# Design review: a minibinder against a DUF4406 domain-containing protein

Target, from the Terrabacteria group: MLLYIAGPVTGIEDDNLPAFEEAARKLRAAGHRAEIPHEFVTAGTWRGAMCQCIGRIAYRWATEPEDAFGLAVLEGWEESRGAKMEKAVAEAMGIPVKTVGEWTEGGKL

Starting binder, 64 residues: MSRETKIALIEISIGLPYFVGYEDNEEYIKELIEKLEKILKELEKEGDEKGADAVKLLLELLKE

A model of the two together, with the target as the first chain:
């Protein structure tokens, strides 16, 4: 599947890039494709960045093959306003949302 | 959520990145808010609490 990785970014050193890259590595090792916000976000404001992220999630859901897109949440997502918003919007659209660990265990699914 | 409402939400959300180029355009932002408020009313009428909560978050984002 293509998995968008959601998690805490704001206020973390290097925009938490190492955690996103490690999650992407784990998901790819499990046979998935992975996308992180650092690859496409260009906005200089939190609101602009969130619009870009939510827009990308909706775009992927509309354009990926049926049941071939999902969200993977990082450790600490519960403390991130942005990740909570992305998760809530994705779930409302019917997008599957799981932890990185749950997606790597998805081999039994 | 009804199929029509879900399609509308997805279409509006796909358009959100254009906000970055329209941040000074109050009329554009007002139109987005009005569209989302209409979707919110439909979701509340349908009893879709998860969908309504998600749209409220999008409204908070745009009204910030």
């Amino acid at each position: 599947m293509l998995l968008y990785i959601a998690g805490p970014v704001t206020g973390i050193e290097d925009d938490n890039l190492p955690a996103f890259e490690e999650a992407a590595r784990k998901l790819r090792a499990a046979g998935h494709r992975a996308e992180i916000p650092h690859e496409f976000v260009t906005a200089g404001t939190w609101r602009g960045a969130m619009c870009q992220c939510i827009g990308r999630i909706a775009y992927r859901w509309a354009t990926e093959p049926e049941d071939a897109f999902g969200l993977a949440v990082l450790e600490g997502w519960e403390e991130s306003r942005g990740a909570k918003m992305e998760k809530a919007v994705a779930e409302a659209m019917g997008i599957p949302v799981k932890t990185v660990g749950e997606w790597t265990e998805g081999g039994k699914l | 959520m009804s199929r029509e409402t879900k399609i509308a939400l997805i279409e509006i959300s796909i358009g959100l990145p254009y906000f970055v180029g329209y941040e000074d355009n109050e009329e554009y932002i007002k139109e987005l808010i009005e569209k989302l408020e209409k979707i919110l009313k439909e979701l509340e009428k349908e009893g879709d609490e998860k969908g309504a909560d998600a749209v409220k978050l999008l409204l908070e984002l745009l009204k910030e």

The site was largely helical. Target Cys51, Ile54, Ala58, Trp61, Met85, Val89 and Met93 formed a nonpolar surface, with Trp46, Arg47 and Arg81 toward one end. The starting binder covered it mainly with helices 1 and 3.

All structures and outcomes here were computed predictions, untested by experiment. Each mutant was made from the best design so far, called the template, and compared with it.

## 1. Binder Lys50, Leu57 and Glu60

With lysine 50 to asparagine, leucine 57 to tyrosine and glutamate 60 to aspartate in place, the binder was predicted to underperform the template. In helix 3, Asn50 lost the contact with target Glu91, Tyr57 added Ala88 to Met85, and position 60 still only grazed Arg81. Binder Leu9 also left target Met93. No single edit could be blamed.

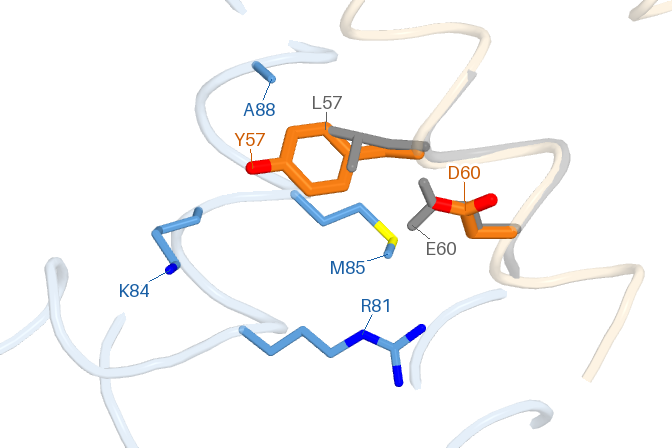
Leucine 57 to tyrosine and glutamate 60 to aspartate (old side chains gray, new orange), with target Arg81, Lys84, Met85 and Ala88 (blue). Here and below, any dashes link polar atoms that lie close in one sampled model; the description keeps to bonds found in a majority of the models.

## 2. Binder Leu16 and Leu61

The mutant combining leucine 16 to methionine and leucine 61 to tryptophan was predicted to bind far less strongly. Both leucines had touched target Cys51, with Leu61 also nestled among Trp46, Arg47, Met50 and Met85. Tryptophan may have been too bulky there, but the complex could not be modelled reliably.

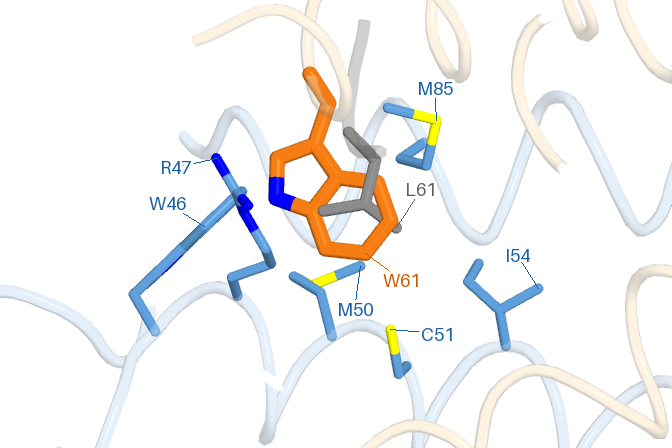
Leucine 61 to tryptophan, with target Trp46, Arg47, Met50, Cys51 and Met85.

## 3. Binder Leu16, Pro17 and Glu23

With leucine 16 to lysine, proline 17 to leucine and glutamate 23 to arginine, predicted binding suffered greatly. The binder shifted, and none of these helix 1 positions held a stable contact. Placing a charge where Leu16 had covered target Cys51 and Ile54 was one plausible cause.

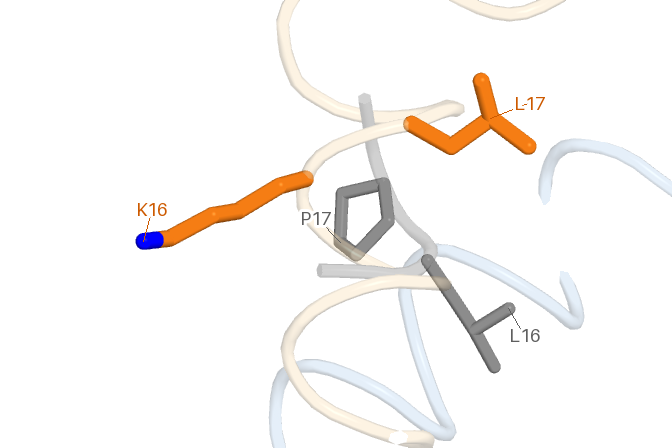
Proline 17 to leucine and leucine 16 to lysine, with the template overlaid on the mutant's pose.

## 4. Binder Ile14

Relative to the template, isoleucine 14 to glutamate was predicted to strongly disfavor complex formation. Ile14, in helix 1, had rested against target Ala58 and Tyr59, whereas glutamate kept only Ala58. A carboxylate is costly to remove from water, and this patch probably offered little in return.

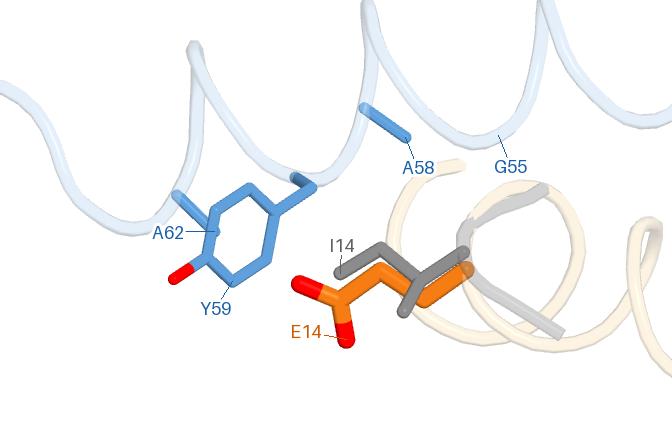
Isoleucine 14 to glutamate, with target Gly55, Ala58, Tyr59 and Ala62.

## 5. Binder Leu9

Once the edit of leucine 9 to isoleucine was made, the binder was expected to grip far more loosely. Packing against target Met93 nearly vanished, and farther along helix 1, binder Phe19 and Val20 lost contacts. Isoleucine branches closer to the backbone, so shape apparently mattered beyond hydrophobicity.

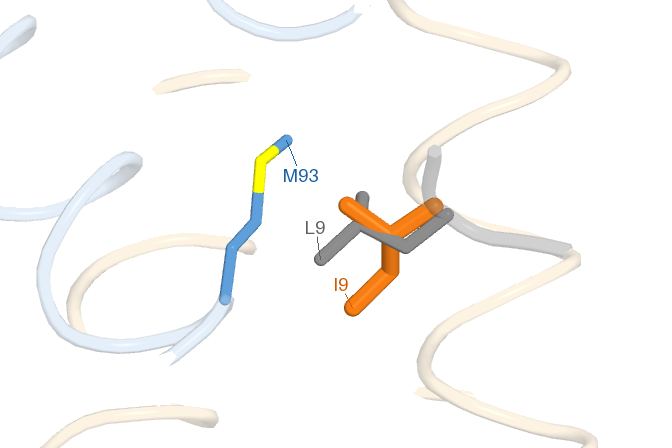
Leucine 9 to isoleucine, with target Met93.

## 6. Binder Leu16 and Leu57

Assessed with leucine 16 to lysine and leucine 57 to isoleucine, the binder fell far below the template in the predictions. Leu16 had covered target Cys51 and Ile54, and Leu57 had met target Met85. No dependable placement emerged, so the charge, the altered branching or both could have been responsible.

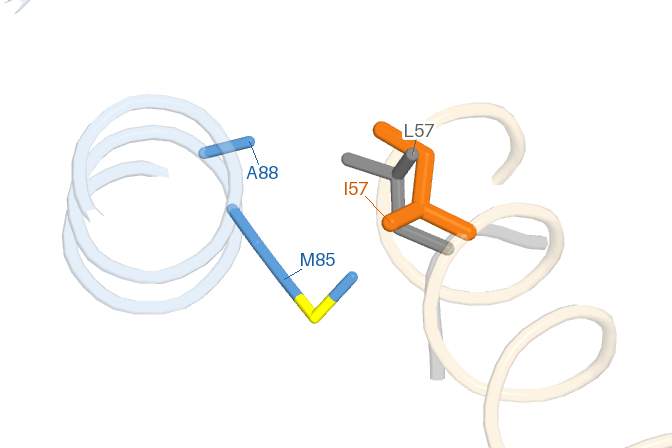
Leucine 57 to isoleucine, overlaid on the template's pose, with target Met85 and Ala88.

## 7. Binder Ile10 and Leu61

With isoleucine 10 to valine and leucine 61 to glutamine in place, the modelled binder underperformed the template. Val10 kept target Trp61 and Met93 and added Ala58. Gln61 hydrogen-bonded with target Arg47 and Arg81 but gave up Met50 and Cys51. The new bonds may not have repaid the lost nonpolar packing.

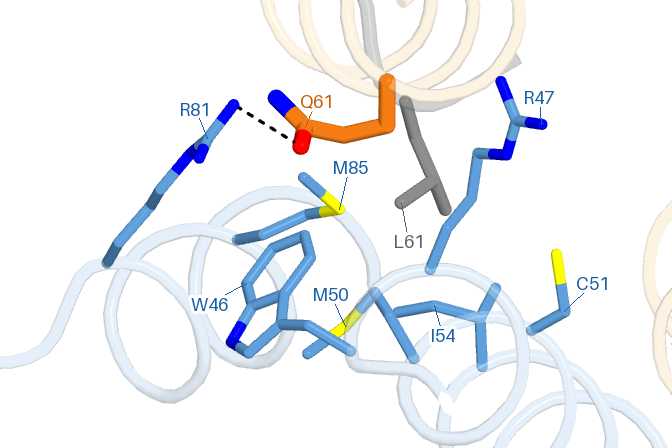
Leucine 61 to glutamine, with target Trp46, Arg47, Met50, Cys51, Arg81 and Met85.

## 8. Binder Pro17

The proline 17 to glycine mutant was predicted to bind more strongly. Proline had leaned on target Gln52 and Gly55, while glycine formed a hydrogen bond with Cys51, backbone to backbone. Removing the ring freed an amide hydrogen and probably let helix 1 approach more closely. This mutant became the template.

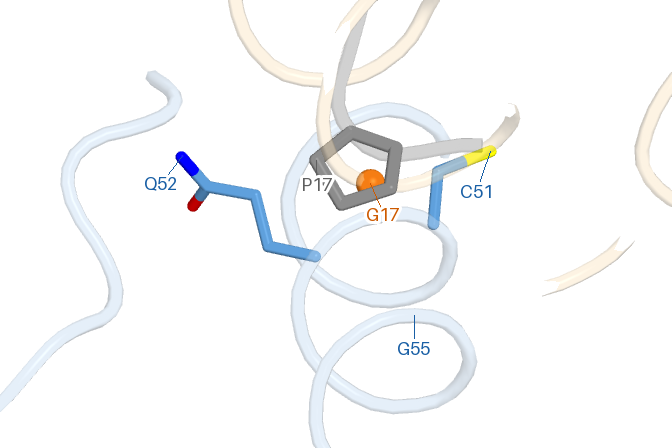
Proline 17 to glycine, with target Cys51, Gln52 and Gly55.

## 9. Binder Leu57

With leucine 57 to valine, predicted binding suffered badly. Valine still touched target Met85, although binder Lys6 lost its packing on target Met93. The contacts did not explain so large a drop. Valine's shorter reach or weaker preference for helices may have contributed.

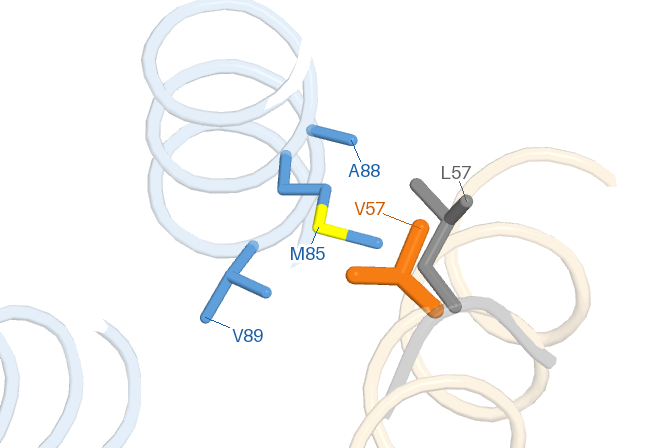
Leucine 57 to valine, with target Met85, Ala88 and Val89.

## 10. Binder Tyr22

Relative to the template, tyrosine 22 to serine was predicted to disfavor complex formation. The helix 1 tyrosine had lain against target Gln52, whereas serine, probably too short, made no lasting contact. Contacts regained by binder Phe19 and Val20 apparently did not compensate.

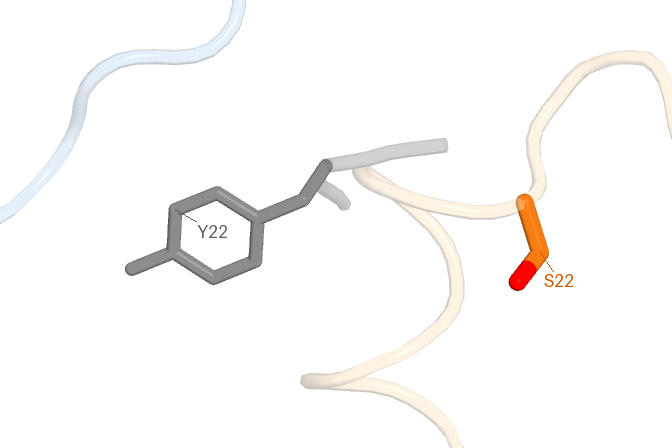
Tyrosine 22 to serine, with the template overlaid on the mutant's pose.

## 11. Binder Lys6 and Glu64

After lysine 6 to methionine and glutamate 64 to glutamine, the binder was expected to grip about as tightly as the template. Met6 met target Met93, as lysine had. The terminal Gln64 lost the salt bridge to target Arg81, kept Trp46 and added Arg47. The edits may have been neutral or offsetting, and neither was kept.

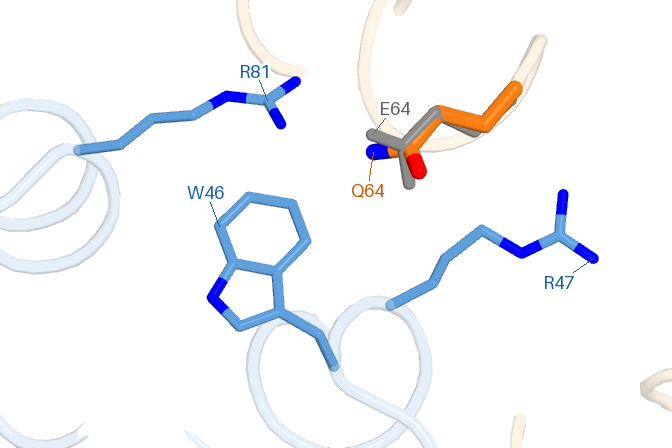
Glutamate 64 to glutamine, with target Trp46, Arg47 and Arg81.

## 12. Binder Leu16 and Glu23

Assessed with leucine 16 to methionine and glutamate 23 to leucine, the binder outperformed the template in the predictions. Met16 stayed on target Cys51, and Leu23 joined it where glutamate had made no stable contact. Extra nonpolar cover may have helped, though neither edit was isolated. Both were carried forward. The result also cast suspicion on the tryptophan in mutant 2.

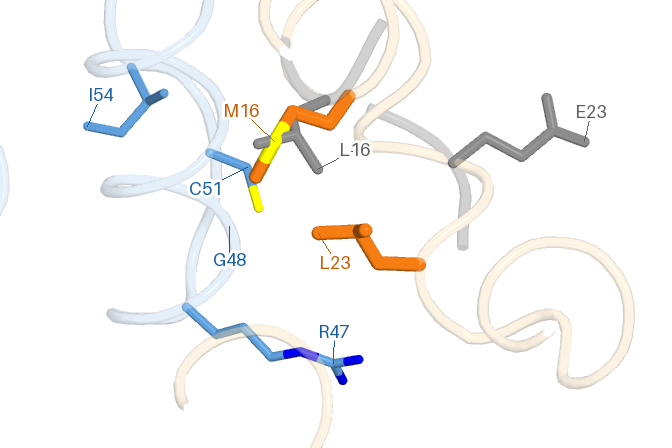
Leucine 16 to methionine and glutamate 23 to leucine, with target Arg47, Gly48, Cys51 and Ile54.

## 13. Binder Ile10, Val20 and Leu58

With isoleucine 10 to valine, valine 20 to alanine and leucine 58 to methionine in place, the modelled binder roughly matched the template. Each position kept its target partners: Ala58, Trp61 and Met93 for Val10, Gly48 and Gln52 for Ala20, and Ile54 and Val89 for Met58. These nonpolar swaps seemed tolerated together but were not adopted.

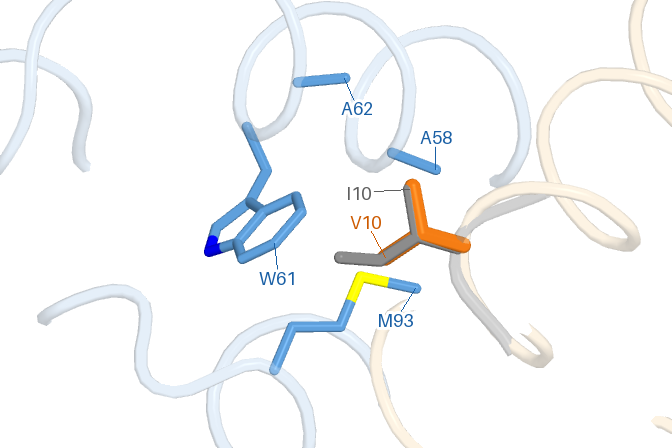
Isoleucine 10 to valine, with target Ala58, Trp61, Ala62 and Met93.

## 14. Binder Lys6, Ser13 and Asp53

The mutant combining lysine 6 to methionine, serine 13 to alanine and aspartate 53 to tyrosine was predicted to bind more strongly. Met6 settled against target Met93, which Lys6 only brushed in this template. Tyr53 gave helix 3 a new contact with target Ala88. Ala13, like serine, only skimmed a nonpolar patch but may have suited it better. Binder Gly17 and Gly21 gained backbone hydrogen bonds to target Cys51 and Gln52 respectively, while binder Leu23 left Cys51. Credit could not be divided, and all three edits entered the template.

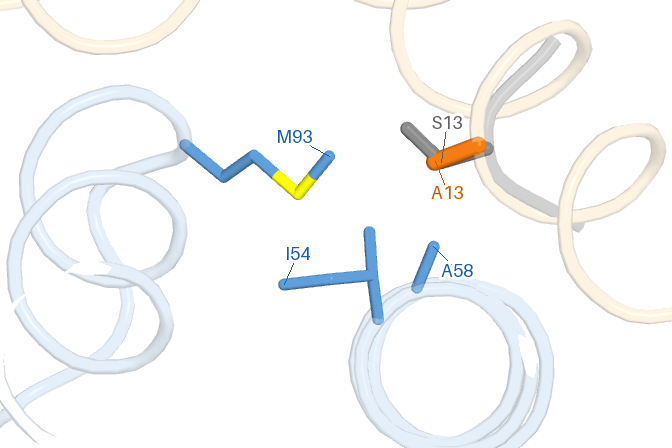
Serine 13 to alanine, with target Ile54, Ala58 and Met93.

## 15. Binder Asn25, Ile29 and Glu34

With asparagine 25 to serine, isoleucine 29 to valine and glutamate 34 to serine, predicted binding was essentially unaffected. These positions, in helix 2 and the preceding loop, probably lay too far from the interface to matter: only position 29 grazed target Arg47, before and after. The template stood.

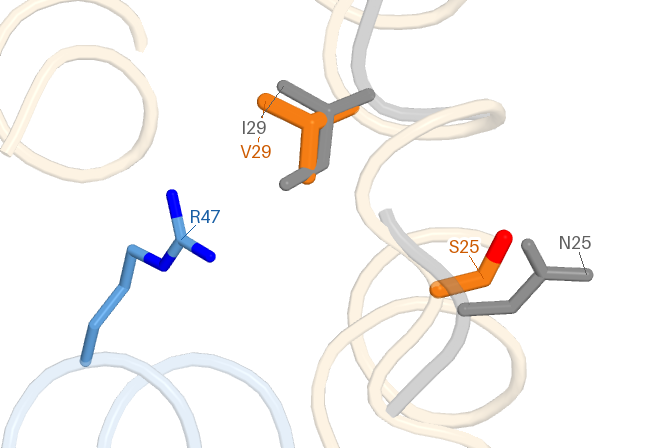
Isoleucine 29 to valine and asparagine 25 to serine, with target Arg47.

## 16. Binder Met6, Leu9 and Tyr22

Relative to the template, methionine 6 to lysine, leucine 9 to phenylalanine and tyrosine 22 to glutamine were together predicted to disfavor complex formation. Position 6 moved from target Met93 to Trp61, and Phe9 added Val89 to Met93. Gln22 lost both the packing on target Gln52 and a hydrogen bond to the Phe40 backbone. That loss echoed mutant 10 and plausibly contributed. The edits were dropped.

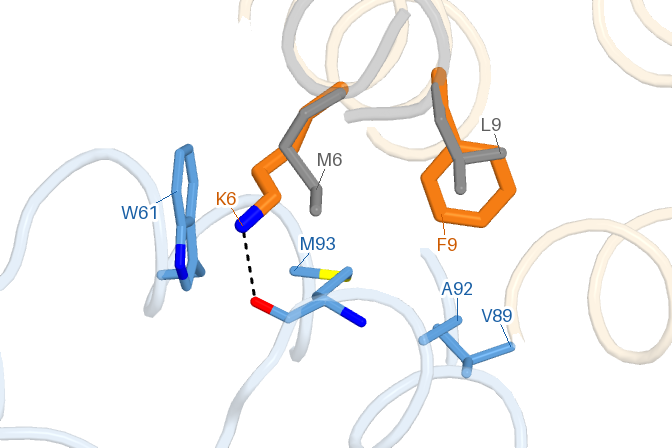
Methionine 6 to lysine and leucine 9 to phenylalanine, with target Trp61, Val89, Ala92 and Met93.

## The resulting design

Mutant 14 was the best overall, with predicted binding far better than the start. It differed by Met6, Ala13, Met16, Gly17, Leu23 and Tyr53.

Final binder: MSRETMIALIEIAIGMGYFVGYLDNEEYIKELIEKLEKILKELEKEGDEKGAYAVKLLLELLKE

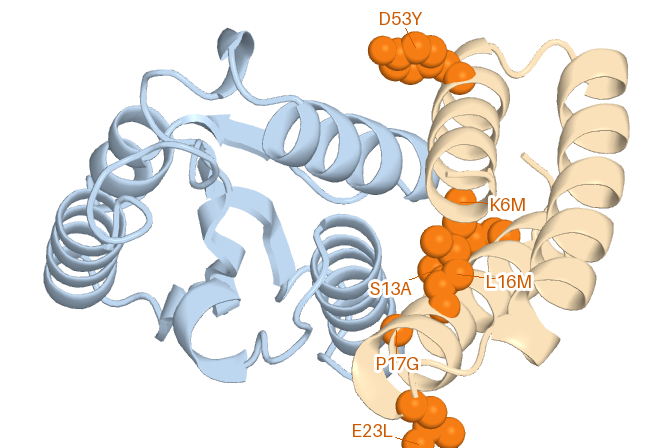
The final complex, with the target pale blue, the binder pale orange and side chains differing from the start as orange spheres.

## What the target wanted

The predictions favored a closely fitted nonpolar face. On binder helix 1, this meant Met6, Leu9 and Ile10 around target Met93, Ile14 against target Ala58 and Tyr59, and Met16 and Val20 over target Cys51. On helix 3, it meant leucines at 57, 58 and 61, together covering target Trp46, Met50, Ile54, Met85 and Val89.

Glycine at binder position 17, bonded to the target backbone, was the only gain traced to a single edit. Tyrosine was preferred at 22, while Ala13, Leu23 and Tyr53, like both new methionines, were favored only in combinations. Binder Glu26 and Glu64 formed modelled salt bridges with target Arg47 and Arg81, though their worth was never isolated.

The predictions argued against glutamate at binder position 14, isoleucine at 9, valine at 57 and serine at 22. Less certainly, because other edits accompanied them, they disfavored lysine at 16 and tryptophan or glutamine at 61. Even conservative swaps were costly at Leu9 and Leu57, whereas positions 10, 20 and 58 accepted modest nonpolar changes.